# A nanobody against a polymerase beta nucleotidyltransferase domain

The target was a polymerase beta nucleotidyltransferase domain-containing protein from Bacteroidota, possibly just one domain of it.

Target sequence: MSDKSEYGLLVEDLELIISILEKNDRIKEIVLFGSRAKGNYSDGSDIDLALKGDNLELRDLTNVKIDLDGLLIPNKIDLVIFNRITEKALIEHIQRVGIVLYKRV

Its site comprised helical stretches from Glu12 to Lys23 and Lys65 to Leu71, plus loop residues Leu10, Leu72, Ile73 and Pro74.

Starting nanobody: QVQLQESGGGLVQAGGSLRLSCAASGQTSNILRMGWFRQAPGKEREFVALILRSTGRTYYADSVQGRFTISRDNAETTVYLQMNSLKPEDTAVYYCAALVPLRGSDDKYKSYWGQGTQVTVSS

Modelled complex:
């Protein structure tokens, strides 16, 4: 099987990350942002993910971070809860260039 | 179930080389990736190198790029870490890890870790 890549990341890595995040039913949507969404990343760039969902709280991030650390993915994964973002520039960035990786039906 | 056993650690002078080995045993056919991590006293464990089982593609931490090489045997149950041009800051316990999918579980994946092997680089 070829090692297909999207946004400078292996599709396998994206699938592993989504598999962990989807275990939390409150997470309804996962949006890639930052350099990888803009296309100006390097191999070592972080994986910046915004989480949308019903009543997401910081404890939801803590629970998934332990599982994400166990995936043996070389890049740092940064998670934010979209509805908790107060910086207008970050909100506008995510809305303009964010790429939906997962949406729960 | 997978068991991992590291070997090859030891004391070496700066500029020297060591080769670490990690033998996987048990239900090894489902391993998706294997890699090396290290932990120095008082520091958090950090990524060193990774090899994907299906393609053999490799990844390295910036601090070891060009000096360390991860490889595997033909049976893909043993991985190696060739460490060249060693520096005192490479001193750490080195851990082997493997990622395995879990069938029929809420946890879709599990990582297995060895007990570690000490590498000490003297100036």
């Amino acid at each position: 099987m070829s090692d297909k890549s999207e946004y400078g990341l292996l599709v396998e890595d994206l699938e592993l990350i989504i598999s962990i995040l989807e275990k939390n039913d409150r997470i309804k949507e996962i949006v890639l942002f930052g350099s990888r969404a803009k296309g100006n990343y390097s191999d070592g760039s972080d994986i910046d993910l915004a989480l949308k969902g019903d009543n997401l709280e910081l404890r939801d991030l803590t629970n998934v971070k332990i599982d994400l650390d166990g995936l043996l993915i070389p890049n740092k994964i940064d998670l934010v809860i979209f509805n908790r973002i107060t910086e207008k520039a970050l909100i506008e960035h995510i809305q303009r260039v964010g790429i939906v990786l997962y949406k729960r039906v | 179930q997978v068991q991992l056993q590291e070997s090859g650690g030891g004391l070496v002078q700066a500029g020297g080389s060591l080769r670490l080995s990690c033998a996987a045993s048990g239900q090894t056919s489902n391993i998706l990736r294997m890699g090396w991590f290290r932990q120095a006293p008082g520091k958090e464990r950090e990524f060193v190198a990774l090899i994907l089982r299906s393609t053999g593609r490799t990844y390295y931490a910036d601090s070891v790029q060009g000096r360390f090489t991860i490889s595997r045997d033909n049976a893909e149950t043993t991985v190696y870490l060739q460490m060249n041009s060693l520096k005192p800051e490479d001193t750490a316990v080195y851990y082997c890890a493997a990622l395995v999918p879990l069938r029929g579980s809420d946890d879709k994946y599990k990582s297995y870790w060895g007990q570690g092997t000490q590498v000490t680089v003297s100036s």

Numbering ran sequentially along each chain, without an antibody scheme. All structures and binding effects were computed, so they are plausible estimates rather than measurements.

## CDR2 and its neighbors

The first mutant changed binder leucine 50 to tryptophan, threonine 55 to methionine and tyrosine 59 to phenylalanine. Leu50 had rested on target Leu72 and Pro74, Tyr59 on Pro74, and Thr55 had grazed Ser2 and Asp3. Predicted binding fell sharply. No reliable pose emerged; tryptophan may have crowded the target loop, but the mutations were not separated.

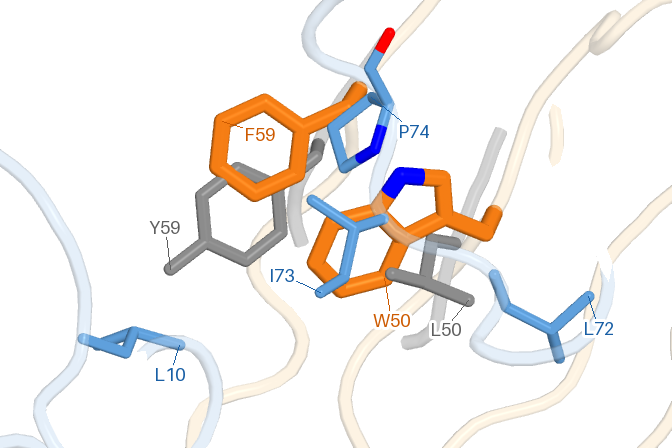
Leucine 50 to tryptophan and tyrosine 59 to phenylalanine near Leu72 and Pro74, with old side chains gray, new ones orange and target residues blue. Dashes in these pictures mark polar contacts in a single prediction; a bond that most other predictions lack is treated as absent in the text.

The next combined leucine 50 to phenylalanine, tyrosine 59 to serine and leucine 99 to proline. Besides the two loop contacts, this altered Leu99, which lay against target Leu16, Leu71 and Leu72. Built from the starting design, it was the weaker predicted binder. Its placement was uncertain, perhaps because serine and proline offered less hydrophobic surface.

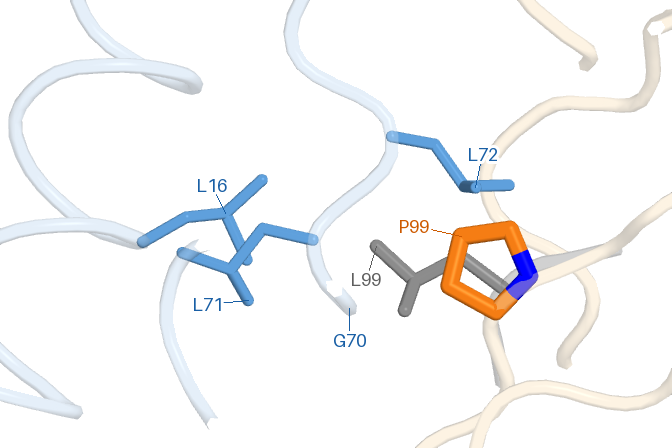
Leucine 99 to proline, overlaid on the earlier pose, near target Leu16, Leu71 and Leu72.

Binder arginine 33 to serine came with leucine 52 to phenylalanine and tyrosine 59 to valine. Arg33 had formed salt bridges with target Glu12 and Asp13 and hydrogen-bonded to the Leu72 backbone; Leu52 had brushed Leu10. The computed result was a large loss, with no dependable pose. Removing the charge that matched the acidic pair was a plausible cause.

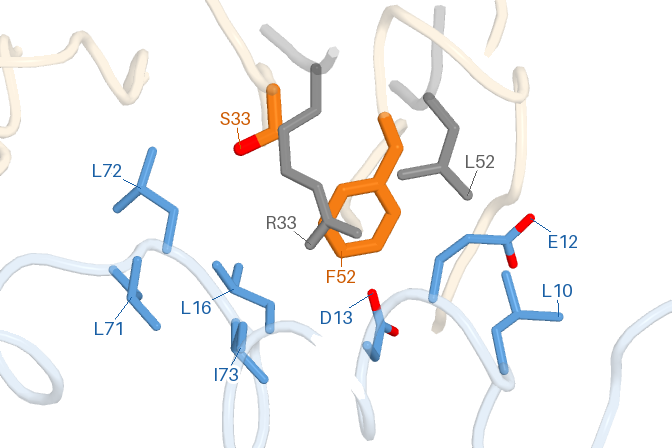
Arginine 33 to serine and leucine 52 to phenylalanine near target Leu10, Glu12, Asp13 and Leu72.

Leucine 32 to aspartate, leucine 50 to tyrosine and aspartate 107 to asparagine followed. Binder Leu32 had skimmed target Glu12, Leu50 had covered the loop, and Asp107 had paired with Lys23. With these installed, predicted binding was about equivalent. The pose shifted: Tyr50 reached Leu10 and Asp13, Asn107 hydrogen-bonded to the Ser19 backbone, and Arg33 lost Glu12. Gains may have offset losses, and the starting design remained the current lead.

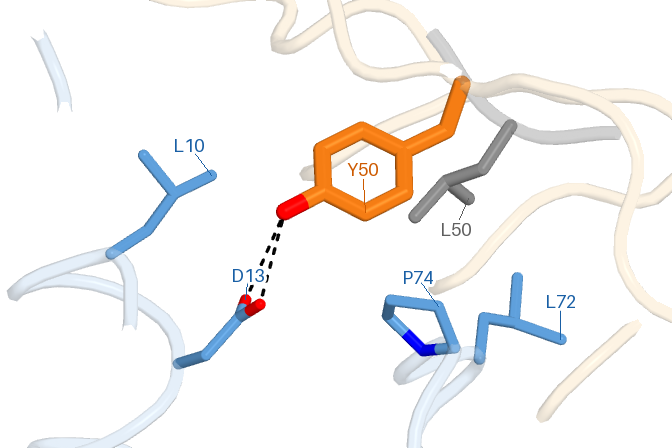
Leucine 50 to tyrosine near target Leu10, Asp13, Leu72 and Pro74.

Binder tyrosine 59 to isoleucine, alone, replaced the ring on target Pro74. It seemed to help predicted binding greatly, and this mutant became the current lead. Ile59 touched both Pro74 and Leu10, and binder Arg57 also settled against Leu10, although Leu50 left Leu72. The branched side chain probably suited this hydrophobic patch in that setting.

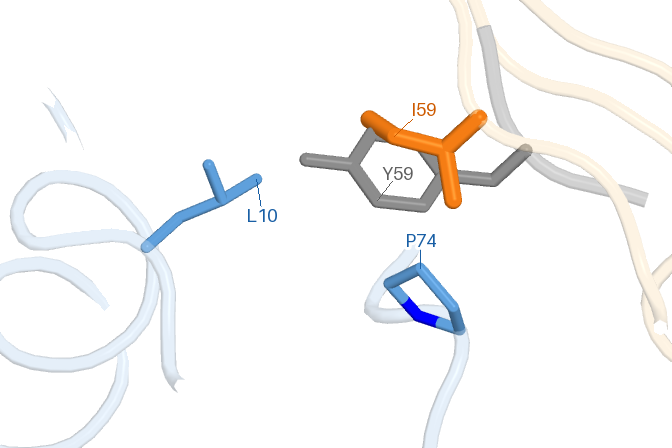
Tyrosine 59 to isoleucine beside target Leu10 and Pro74.

## CDR3 and the helical face

Arginine 33 to valine, aspartate 107 to proline and tyrosine 109 to phenylalanine altered the binder's partners for target Glu12 and Asp13, Lys23, and Leu16 and Leu71, respectively. Modelled binding went far down. No convincing pose was found, plausibly because salt bridges at both ends of the helix were removed together.

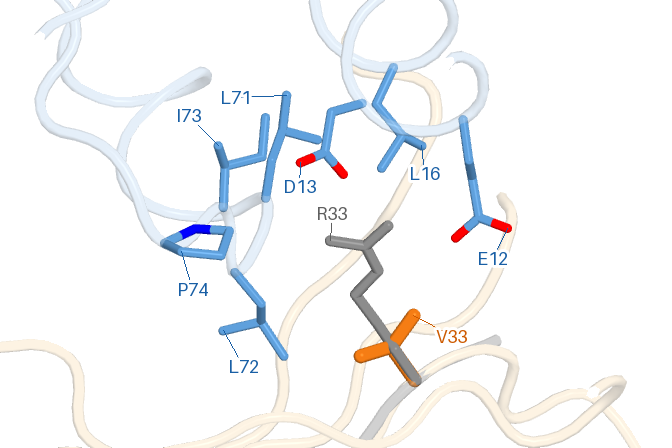
Arginine 33 to valine, overlaid on the earlier pose, near target Glu12, Asp13 and Leu72.

Another mutant carried isoleucine 59 to tyrosine, serine 105 to glycine and aspartate 107 to asparagine. Binder Ile59 had spanned target Leu10 and Pro74, Ser105 had no stable partner, and Asp107 had paired with Lys23. It was predicted to be much weaker than the current lead. Tyr59 kept only Leu10, Leu50 lost Pro74, and Asn107 held Lys23 by a hydrogen bond. Uncovering Pro74 and undoing the isoleucine's benefit may explain this, since Asn107 had been tolerated earlier.

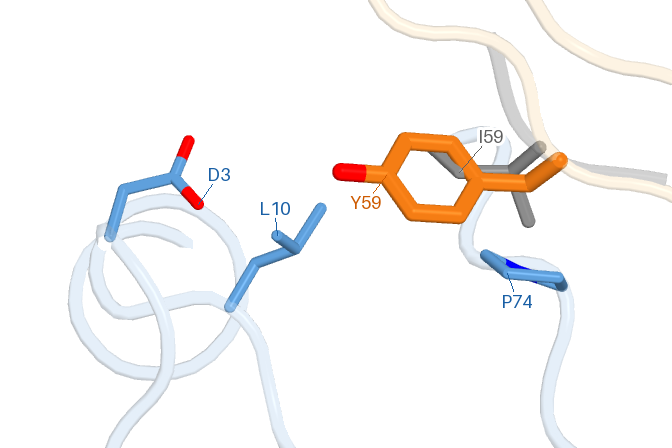
Isoleucine 59 to tyrosine near target Asp3, Leu10 and Pro74.

Leucine 99 to proline was next joined by aspartate 106 to threonine and tyrosine 109 to arginine. Binder Leu99 and Tyr109 had shared target Leu16 and Leu71, while Asp106 had grazed Lys23. The prediction was a heavy loss relative to the current lead. The pose was unresolved; a constrained backbone and a charge probably served those leucines poorly.

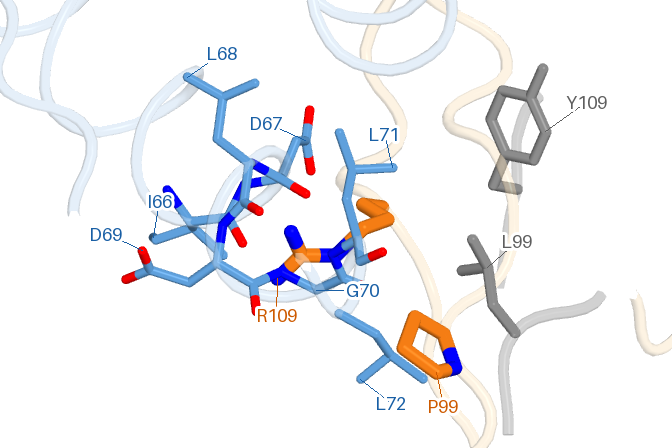
Tyrosine 109 to arginine and leucine 99 to proline, overlaid on the earlier pose, near target Ile66 through Leu72.

## Around the Leu72 loop

Binder isoleucine 59 to phenylalanine changed only the residue spanning target Leu10 and Pro74. With it installed, the binder was predicted to be inferior. Phe59 kept both contacts, but Arg57 left Leu10, suggesting that the ring fitted its surroundings less well.

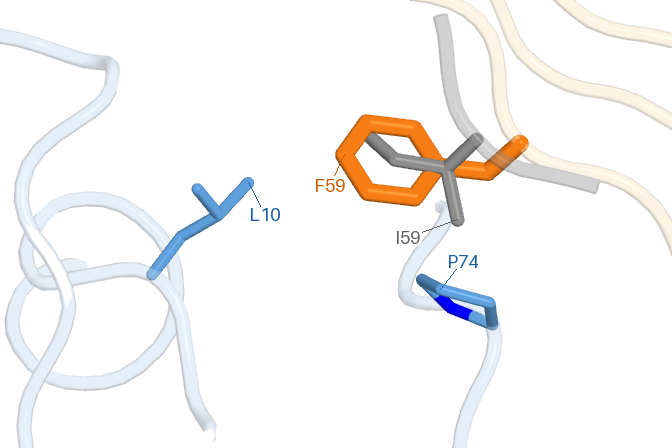
Isoleucine 59 to phenylalanine beside target Leu10 and Pro74.

Leucine 50 to valine, isoleucine 59 to tyrosine and alanine 97 to isoleucine came together. Binder Leu50 had touched target Pro74, Ile59 Leu10 and Pro74, and Ala97 Leu72. The combination seemed to help computed binding and became the current lead. Val50 and framework Phe47 now met Leu72, Ile97 covered Gly70 and Leu72, Tyr59 retained Leu10 and Pro74, and Arg33 gained a hydrogen bond to the Leu71 backbone. Repacking around Leu72 probably outweighed giving up Ile59, though no mutation could be credited alone.

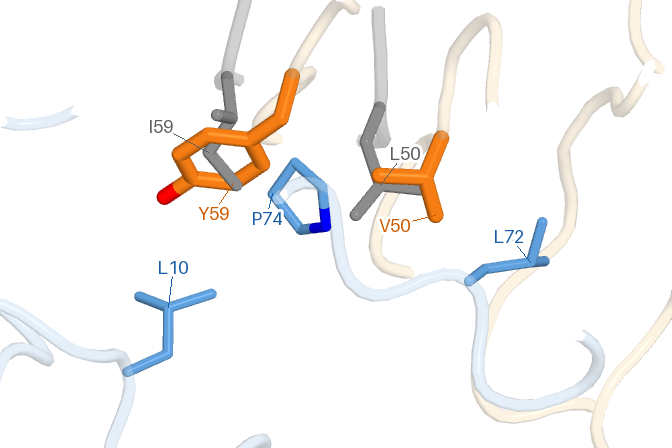
Isoleucine 59 to tyrosine and leucine 50 to valine near target Leu10, Leu72 and Pro74.

Leucine 32 to isoleucine, proline 101 to arginine and aspartate 106 to glycine concerned the binder's periphery, where only Asp106 had even brushed the target, at Lys23. Predicted binding went up, and this mutant became the current lead. Ile32 grazed Leu16 and Arg101 grazed Glu12. Charge complementarity may have helped, but such faint contacts did not explain the gain.

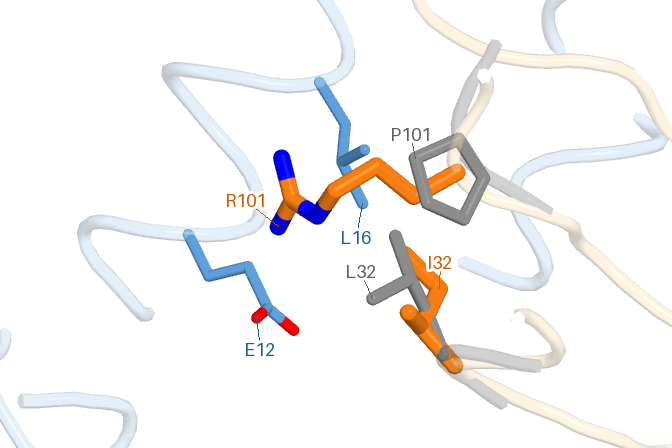
Leucine 32 to isoleucine and proline 101 to arginine near target Glu12 and Leu16.

Binder glycine 35 to alanine added a methyl group where the glycine had just reached target Leu72. This mutant was by far the weaker predicted binder. Ala35 pressed on Leu72, while Phe47 and Val50 lost it and Phe37 lost Asp69. The methyl apparently took up room that Leu72 needed.

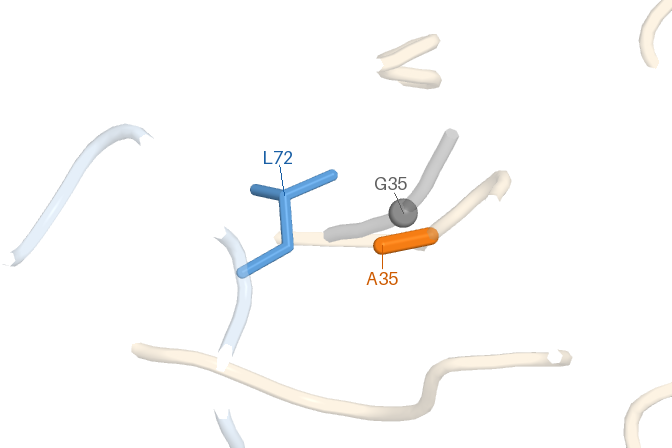
Glycine 35 to alanine beside target Leu72.

Isoleucine 32 to leucine and valine 50 to leucine were combined with lysine 108 to proline. Binder Ile32 had skimmed target Leu16, Val50 had lain against Leu72, and Lys108 had formed a salt bridge with Glu22. The computed result was a large loss. Leu50 kept Leu72, but Leu32 made no lasting contact and Pro108 merely brushed Ser19. The missing salt bridge, a distorted CDR3 or either reversion could have contributed.

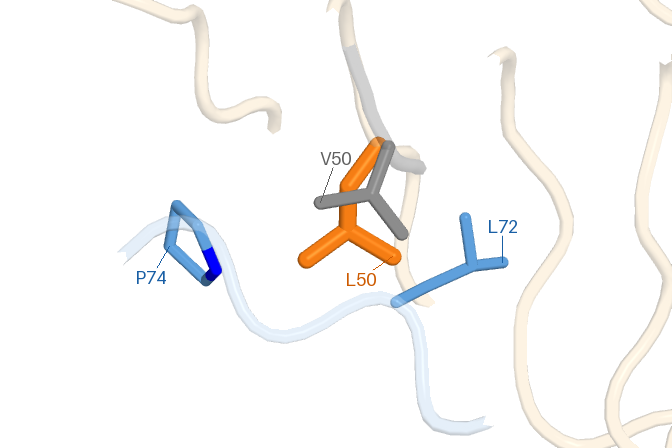
Valine 50 to leucine near target Leu72 and Pro74.

## The rim of the interface

Binder tyrosine 109 to valine shrank the side chain lying on target Leu16 and Ser19. With valine installed, predicted binding was about equivalent, and the current lead stood. Val109 kept Leu16, which may have sufficed, although Leu99 lost Leu16 and Arg33 lost Leu72.

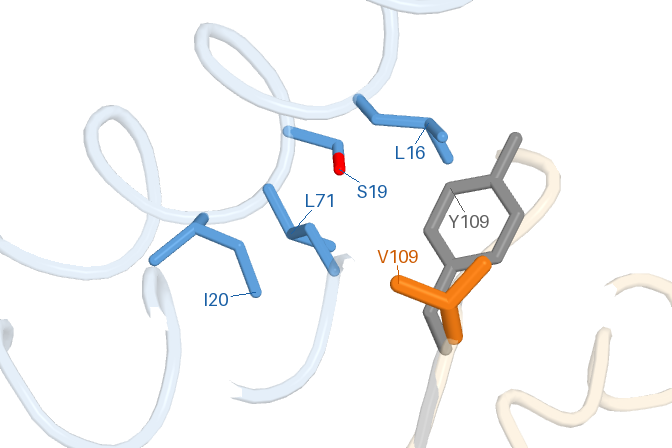
Tyrosine 109 to valine near target Leu16, Ser19, Ile20 and Leu71.

Tyrosine 109 to phenylalanine removed only the hydroxyl from that same ring. It seemed not to matter for predicted binding and was not kept. Phe109 preserved the contacts with target Leu16 and Ser19, suggesting that hydrophobic contact was what counted here.

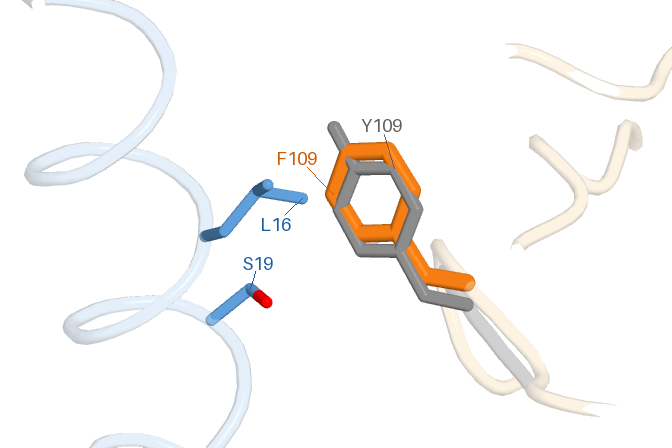
Tyrosine 109 to phenylalanine beside target Leu16 and Ser19.

Binder serine 111 to threonine enlarged a residue resting on target Gly70. Modelled binding went down. Thr111 gained a hydrogen bond to the Gly70 backbone, but Ile97 lost Gly70 and Trp113 lost Asp69 and Gly70. The extra methyl probably pushed these neighbors off the target.

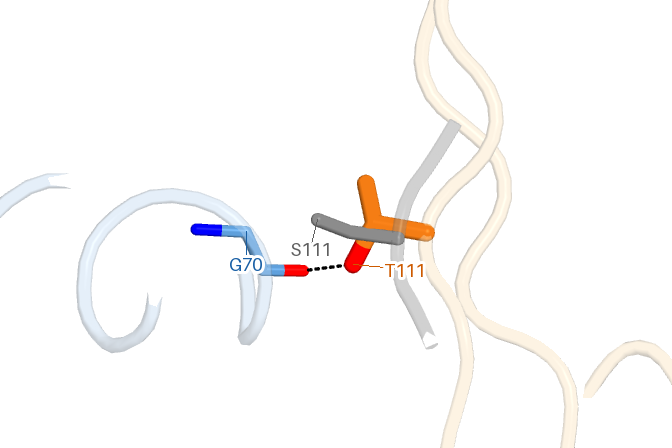
Serine 111 to threonine beside target Gly70.

Binder arginine 57 to tryptophan changed a residue that by then had no persistent target contact. The mutant was predicted to be neither stronger nor weaker and was not kept. Trp57 only grazed target Ser2, Asp3 and Leu10, presumably burying too little surface to matter.

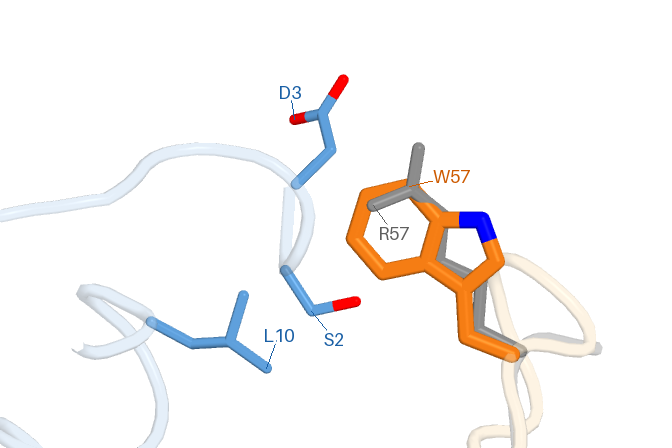
Arginine 57 to tryptophan near target Ser2, Asp3 and Leu10.

## What the predictions favor

The best design carried Ile32, Val50, Ile97, Arg101 and Gly106, with position 59 back to tyrosine. It had a confidently modelled interface and was predicted to bind far better than the start.

Final nanobody: QVQLQESGGGLVQAGGSLRLSCAASGQTSNIIRMGWFRQAPGKEREFVAVILRSTGRTYYADSVQGRFTISRDNAETTVYLQMNSLKPEDTAVYYCIALVRLRGSGDKYKSYWGQGTQVTVSS

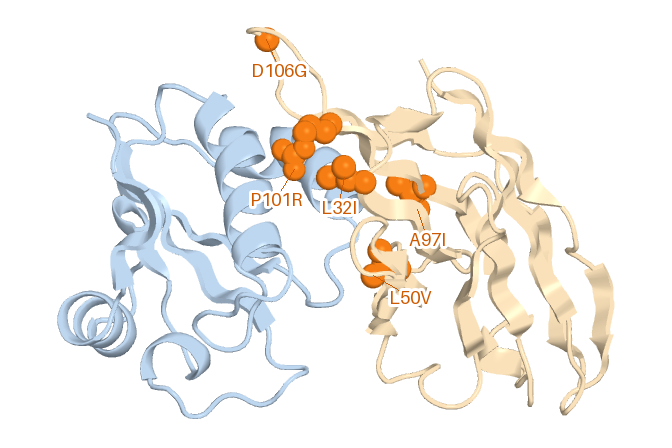
The final complex, with target pale blue, binder pale orange and side chains differing from the start as orange spheres.

The predictions favored a fitted hydrophobic pocket for target Leu72, lined by binder Phe37, Phe47, Val50 and Ile97, with Gly35 leaving room. Leu99 and a hydrophobic residue at 109 covered target Leu16. Position 59 covered Pro74, with isoleucine or tyrosine favored in different surroundings. Small Ser111 appeared to let Ile97 and Trp113 reach Gly70.

Around this core, the favored design matched charges: binder Arg33 with target Glu12 and Asp13, Arg45 with Asp69, Asp107 with Lys23 and Lys108 with Glu22, though none was tested alone. The predictions argued against extra bulk at 35 and 111 and, less certainly because other mutations came along, against replacing Arg33 or putting proline at 99, 107 or 108.